Shaping a nanobody to a fungal Cyanovirin-N domain

How does a binder grip protein strands where oily side chains lie beside hydroxyls and backbone groups? The oily parts gain from being covered, but polar groups shut away from water need new hydrogen-bond partners. That is the problem at this site on a Cyanovirin-N domain-containing protein from an unclassified Pseudogymnoascus.

The target sequence, possibly one domain of the protein, is: MHFTGTALSLLLALPLPLANPCASGEIGIGYTVFTSIGTGPGGPGPTHVDSTIFADNCDTLDNAADRSNFCTASWSDGYGASCYENDALSVLVPGQLYFPCYKPSGNGLCGNFLFGHAQVFFCCQKLG

The starting nanobody is: EVQLVESGGGLVQAGGSLRLSCVASGITLDDSLVAWYRQPPGNERDWVATIYKSRLYYADSVKGRFTVSRDNAKNTLYLQMNSLEPEDTATYYCWDERRNIWGQGTLVTVSS

Computed backbone of the complex, before any changes:
């Protein structure tokens, strides 16, 4: 009987994400970095940097392959970013402009894959 | 040929008021997201206020003291700044989001 509360606390902690960089209802913008892993001769493939627009749960909403600057990336129709000196000021998704944008207080990490990571550089509020 | 021009900055004592103007030429501001940003000396550019369609938005630090408005007939954005504090000292810029263009800025200095 003495460990019942401890076990319940541990179970509740396991299913929740620990570090979403943006608040609920916000949009993130940043990068997905990964390395192709080759098992044949020649070793690992090159590192890729994609510009990425993220949902508040770190799901990818749009991705611009091989673009290391989200301010100049070529987004899908209805997606975009407006910037000042490489800082995002607003992010467009279909039907909704998100503003203002701010840097997350933490490291912005949206997961850590075996051969890469995703990182949010700016969170953008849904004011309009 | 497309430009935004701010004016109305100057030196004012704490508690005072100023009204900034941003005149657009070569574009129409009517439905654009247009915003005021400010850059304090030695710092990054911070969001102040936005007018977007018929809605007004303010940073928490200026709510209740600043009012943004637009005069479509003059193609002009205004920022009325009341109860000014020394922390409001900055160069103030207007921004048109759709075209990603900025004005040259107007300096506001609030003395204690």

Numbering runs sequentially along each chain rather than by an antibody scheme. Nothing here is measured in a lab: every structure and outcome is a computer prediction.

At the start, the binder's CDR1 and CDR2 loops cover target L97 and F99, while CDR3 meets target S82, C83 and S90. Framework residues lie against target Y84, L89 and P100. Every substitution is in the binder, and each variant is built on and compared with the running best, initially the starting design.

If we make Y57T, do we lose affinity? No, predicted affinity is about the same. The CDR2 tyrosine rests on target F99, L127 and G128, whereas the small threonine makes no lasting contact. Binder L33 now reaches target L127, which may compensate. The ring seems dispensable, but the starting design remains the running best.

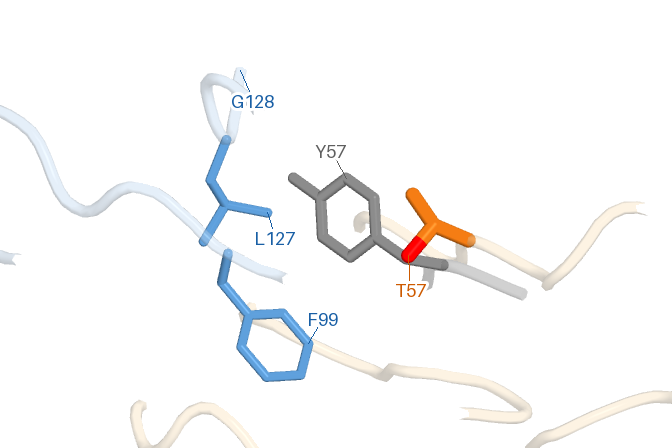
Y57T beside target F99, L127 and G128, with the old side chain gray, the new one orange and target residues blue. In every panel, a dashed line is a polar contact in that particular model; the text counts only contacts that most of the models share.

Is there any binding benefit from Y52I+W95L? None; the pair is a predicted liability. Y52 in CDR2 covers target L97 and F99, and W95 in CDR3 covers target S82 and L89. With both rings gone, the nanobody sits differently, I52 meeting target T60 and N63, and L95 meeting target F115. Greasiness alone may not replace a broad aromatic face.

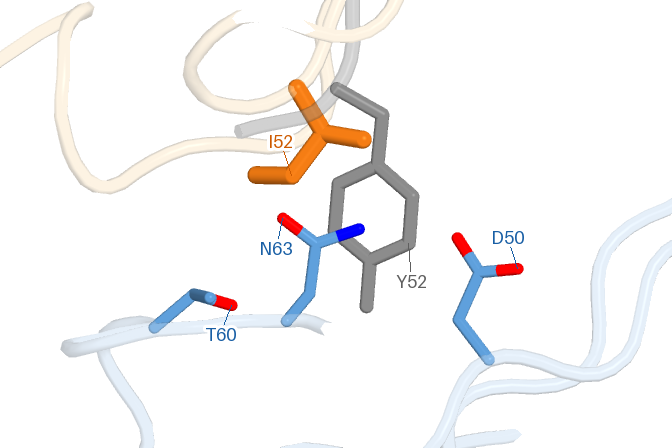
Y52I with target D50, T60 and N63, the old binder laid onto the new pose.

What is the call on E97Y+N100T: keep, cut or indifferent? Cut; predicted binding is far worse. In CDR3, E97 hydrogen-bonds to target S82 and S90, and N100 to the backbone of target C83. The variant has no reliable placement on the target. Both new residues carry hydroxyls, so merely being able to hydrogen-bond appears insufficient.

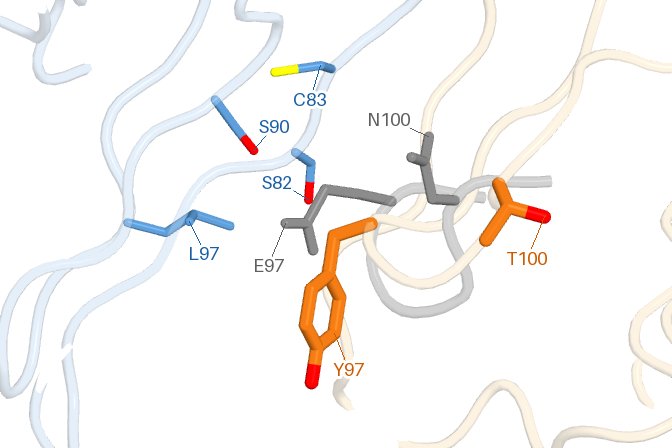
E97Y+N100T with target S82, C83, S90 and L97.

Does Y57L+E97R cost us affinity? Yes, predicted affinity falls steeply, and no trustworthy complex emerges. Leucine shrinks the cover over target F99 and L127, while arginine puts a long, positive donor where a carboxylate accepts bonds from target serines. Since position 57 tolerates threonine, arginine is the likelier culprit, though it is not tested alone.

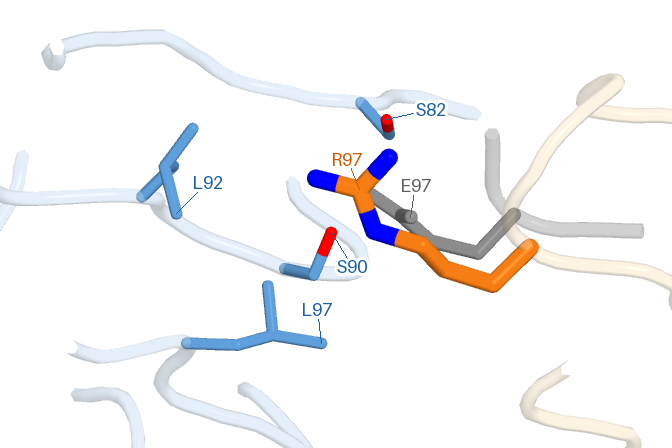
E97R with target S82, S90, L92 and L97.

Does binding benefit from V34H+T50S? Yes, there is a predicted benefit. Position 34 in CDR1 has no stable contact before or after, and position 50 in CDR2 still touches target F99 after losing a methyl group. Binder Y52 gains contact with target G128, and E97 packs against target S82. The loops may settle better, but the contacts do not show which substitution helps. Both enter the running best.

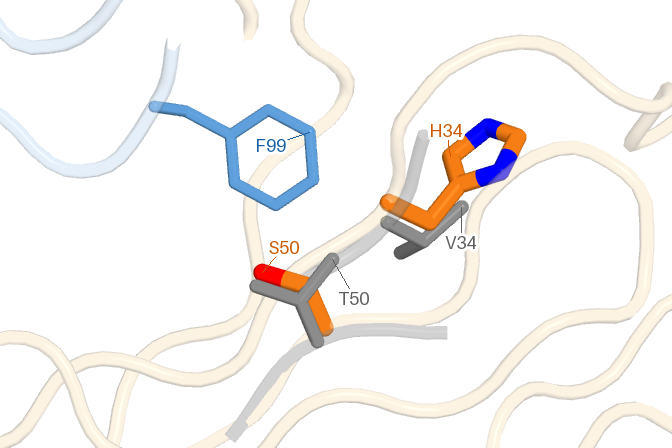
V34H+T50S, with target F99 drawn.

Should we keep Y57F+N100W, cut it or shrug? Cut; modelled binding worsens sharply. F57 still covers target F99 and L127, but loses target G128 and the hydrogen bond that Y57 now makes to the target's L127 backbone. W100 packs against target S82 and C83 and bonds to the serine, giving up asparagine's bond to the C83 backbone. Binder E97 also slips off target L97. Added bulk evidently need not mean a better fit.

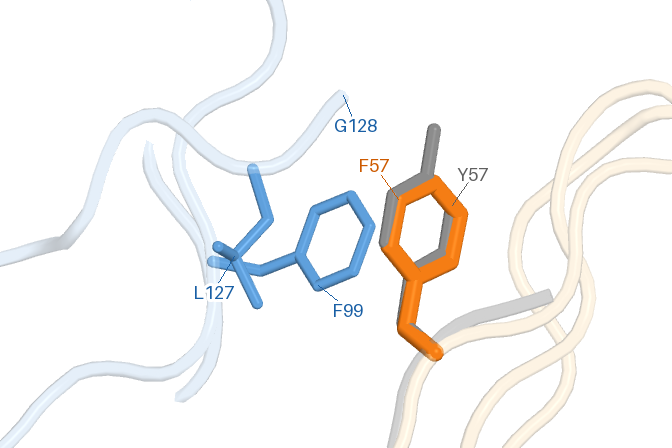
Y57F beside target F99, L127 and G128.

If we make Y52P+E97R, does affinity suffer? Yes, it is predicted to drop a long way, leaving no dependable binding position. Proline removes the ring lying on target L97, F99 and G128 and constrains the CDR2 backbone. Arginine again displaces the carboxylate that serves the target serines. Either could be enough.

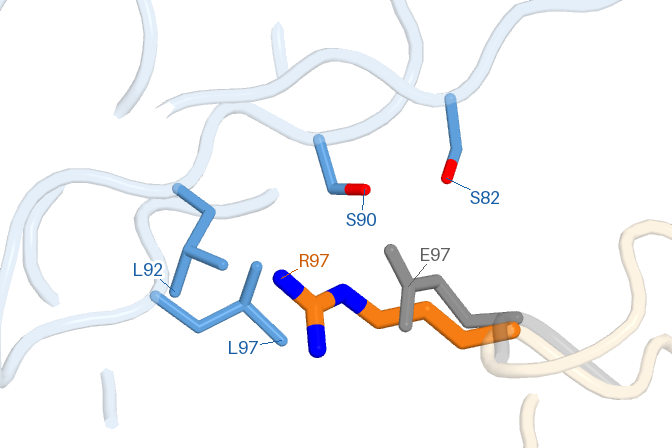
E97R with target S82, S90, L92 and L97, the variant laid onto the earlier design's pose.

Is anything gained from L33W+S50D? Nothing; it is a severe predicted liability, with no convincing arrangement of the two proteins. L33 in CDR1 sits against target L97 and F99, and S50 also touches that phenylalanine. Tryptophan may crowd this patch, while aspartate would bring a charge against an oily ring, where shedding water is costly.

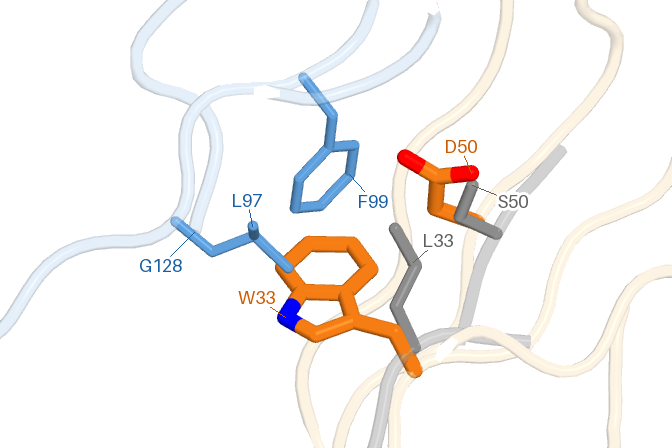
L33W+S50D with target L97, F99 and G128, the variant laid onto the earlier design's pose.

How do we call N100I? Cut; predicted binding is much weaker. Isoleucine only grazes target S82 and C83, and its side chain cannot replace asparagine's hydrogen bond to the target's C83 backbone. This lone substitution suggests that the strand wants a polar partner here.

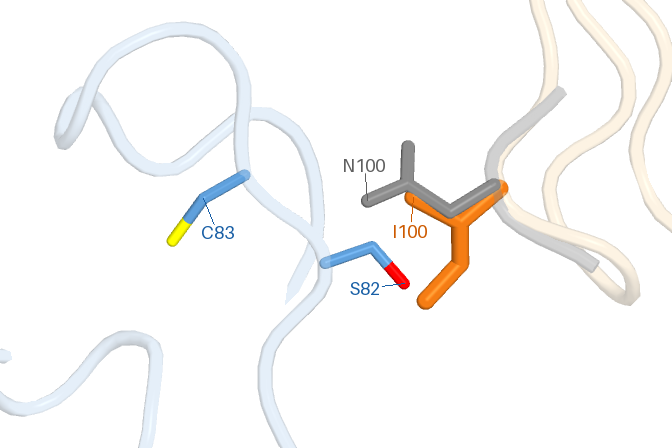
N100I beside target S82 and C83.

Do we give up affinity with E97M+R99N? Yes, a great deal in the prediction, and the nanobody's placement becomes uncertain. Binder R99 in CDR3 has no regular contact to lose. Methionine has roughly glutamate's reach but is a poor partner for the hydroxyls of target S82 and S90. That is the likelier cause, although N99 could alter the loop.

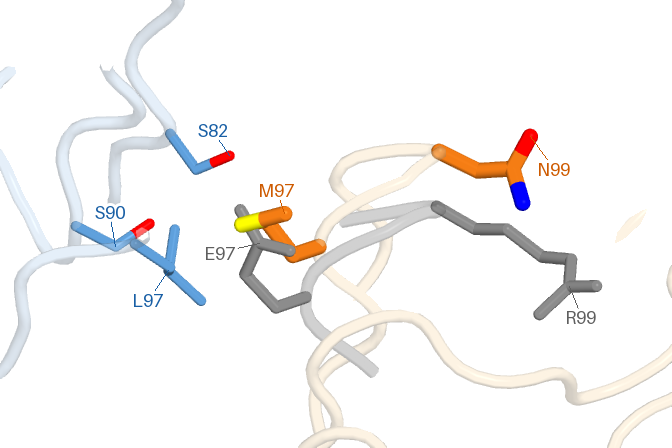
E97M+R99N with target S82, S90 and L97.

Any benefit from E97T alone? None; the predicted penalty is large, and no credible pose remains. Threonine is polar, but its single neutral hydroxyl on a short, branched side chain probably cannot bridge target S82 and S90 as a carboxylate does. Position 97 by itself can thus undo the modelled complex.

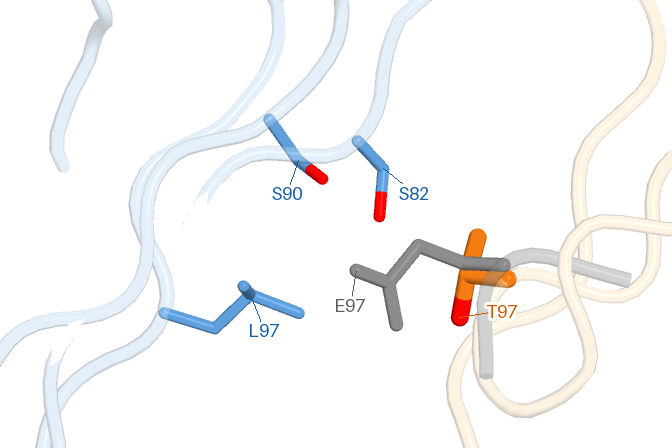
E97T with target S82, S90 and L97, the variant laid onto the earlier design's pose.

Keep, cut or indifferent on Y52E+W95Q? Cut; computed binding is far poorer, with no well-defined docking position. The rings covering target L97, F99 and L89 give way to flexible polar side chains, which presumably shield those oily residues badly. Because both change together, their shares of the loss are unknown.

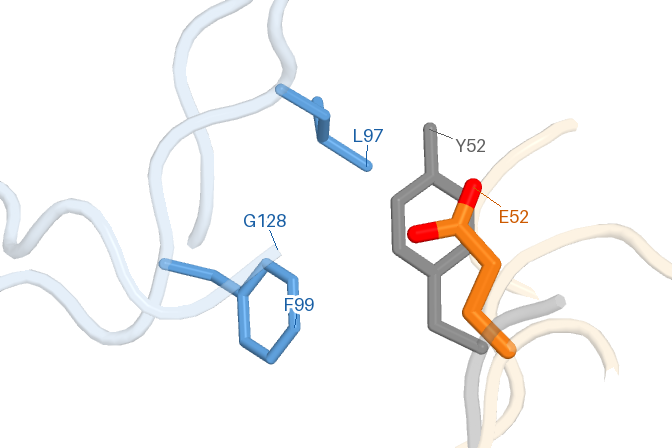
Y52E with target L97, F99 and G128, the variant laid onto the earlier design's pose.

If we make N100A, is affinity lost? Yes, predicted affinity falls. Alanine loses the bond to the target's C83 backbone and makes no consistent contact. The loss is milder than with isoleucine, suggesting that the missing bond costs something and ill-fitting bulk costs more.

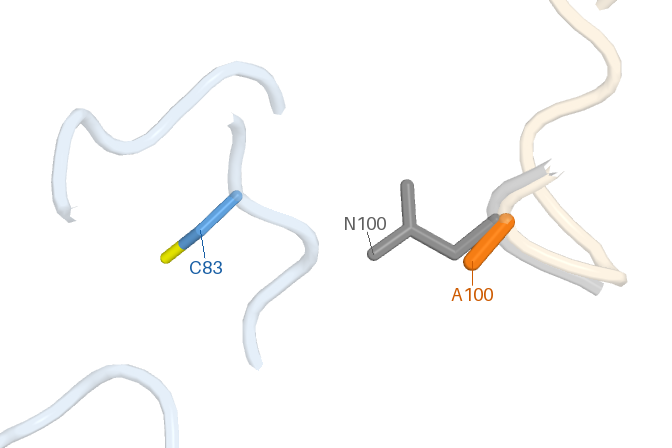
N100A beside target C83.

Is there a binding benefit from S50G+Y57V? Yes, binding is predicted to improve. Glycine gives up contact with target F99, while valine keeps target F99 and L127 but loses G128 and the backbone hydrogen bond. Framework Y37 and W47 now reach target F99, and binder Y52 shifts from target F99 and G128 to L127, which W47 leaves. Trimming CDR2 plausibly lets the phenylalanine nestle against the framework rings. Neither substitution is isolated, and both join the running best.

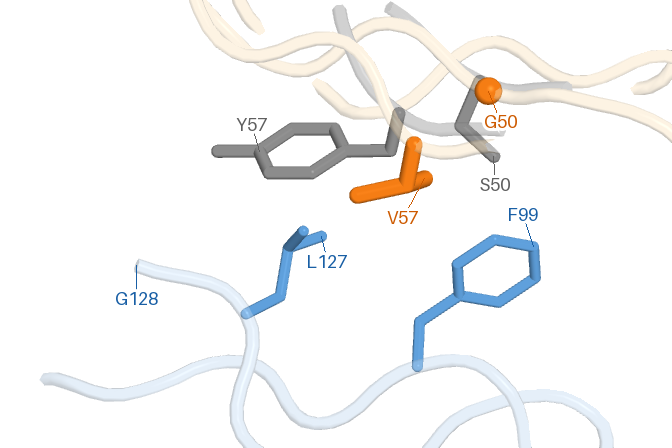
S50G+Y57V with target F99, L127 and G128.

What is the verdict on L33F+Y52K? Cut; predicted binding deteriorates greatly. F33 retains target L97 and F99 but loses L127, which the leucine reaches in the running best. K52 holds no contact where tyrosine covers target L97 and L127, and binder V57 leaves target F99. The oily patch looks less well covered, perhaps because lysine prefers water.

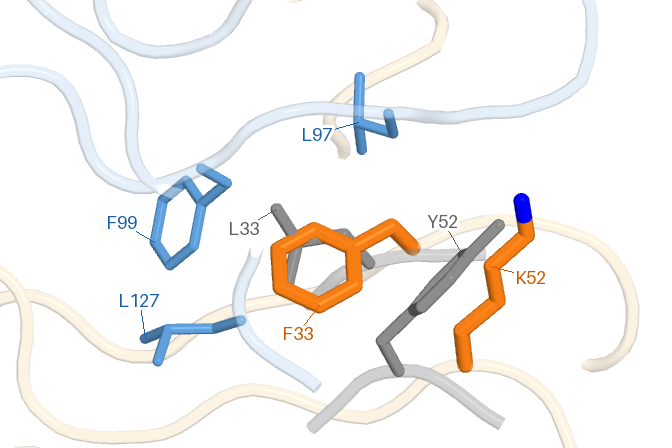
L33F+Y52K with target L97, F99 and L127.

Does L33I+R55S lose us affinity? Yes, modelled affinity falls. I33 touches the same target residues as leucine, while S55 in CDR2 scarcely reaches target G128, where arginine rests. Binder Y37 loses target F99, V57 loses target L127, and E97 loses its bond to target S82. Either isoleucine's different branching or the missing arginine may loosen the wider fit.

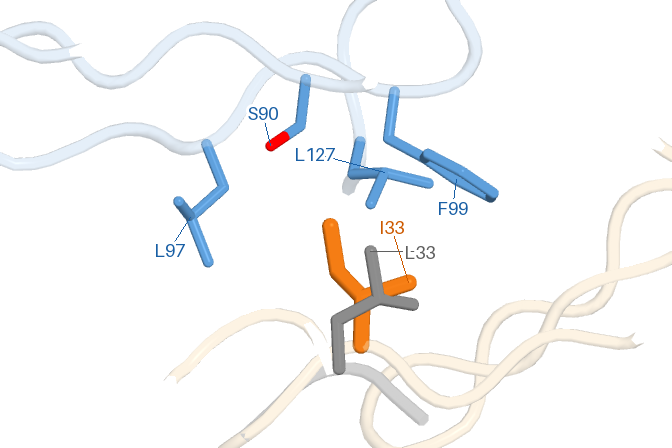
L33I with target S90, L97, F99 and L127.

Any binding benefit from E97D? Yes, a predicted benefit, and it becomes the running best. Aspartate, one carbon shorter, gives up packing on target S90 and L97 but hydrogen-bonds to both target serines and adds a bond from its own backbone to target S82. The shorter carboxylate probably draws CDR3 closer to the strand.

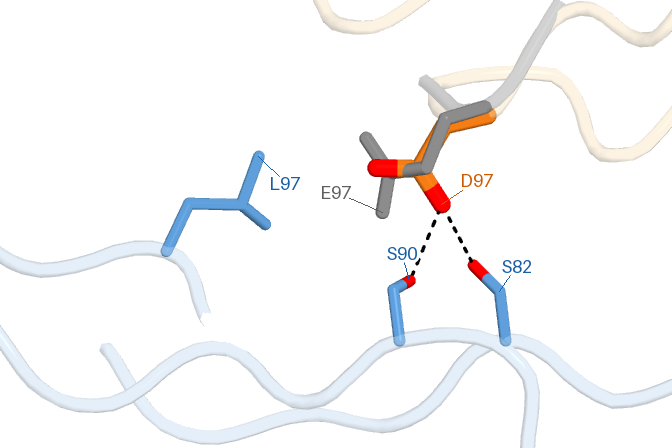
E97D with target S82, S90 and L97.

The overall best carries V34H+T50G+Y57V+E97D. It is predicted to bind far better than the start, and its interface is modelled with confidence.

Its sequence is: EVQLVESGGGLVQAGGSLRLSCVASGITLDDSLHAWYRQPPGNERDWVAGIYKSRLVYADSVKGRFTVSRDNAKNTLYLQMNSLEPEDTATYYCWDDRRNIWGQGTLVTVSS

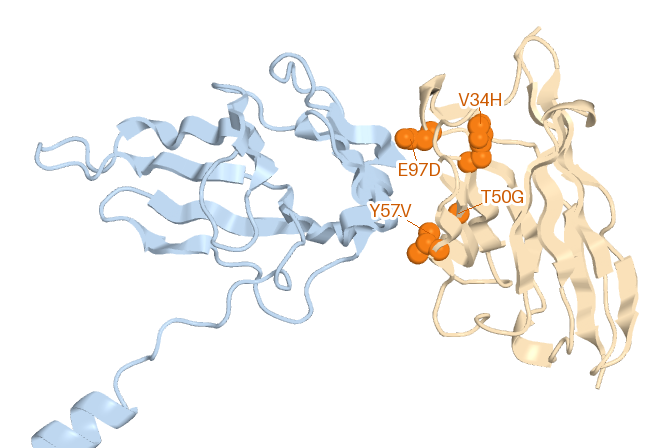
The final complex, with the target pale blue, the binder pale orange and side chains that differ from the start as orange spheres.

So what does this target want? The predictions favor a carboxylate at binder 97, preferably aspartate, facing target S82 and S90, and asparagine at binder 100 for the target's C83 backbone. These positions have the firmest evidence, since single substitutions change the outcome.

Around target L97, F99, L127 and L89, they favor retaining binder L33, Y52 and W95, with small residues at 50 and 57, though that evidence comes mostly from paired substitutions. Framework Y37, R45, W47 and W102 complete the modelled interface over target Y84, L89, F99 and P100, but go untested. The predictions advise against removing the carboxylate at binder 97, putting a hydrophobic side chain at 100, and, more tentatively, enlarging 33 or placing charges at 50 or 52 against the oily patch.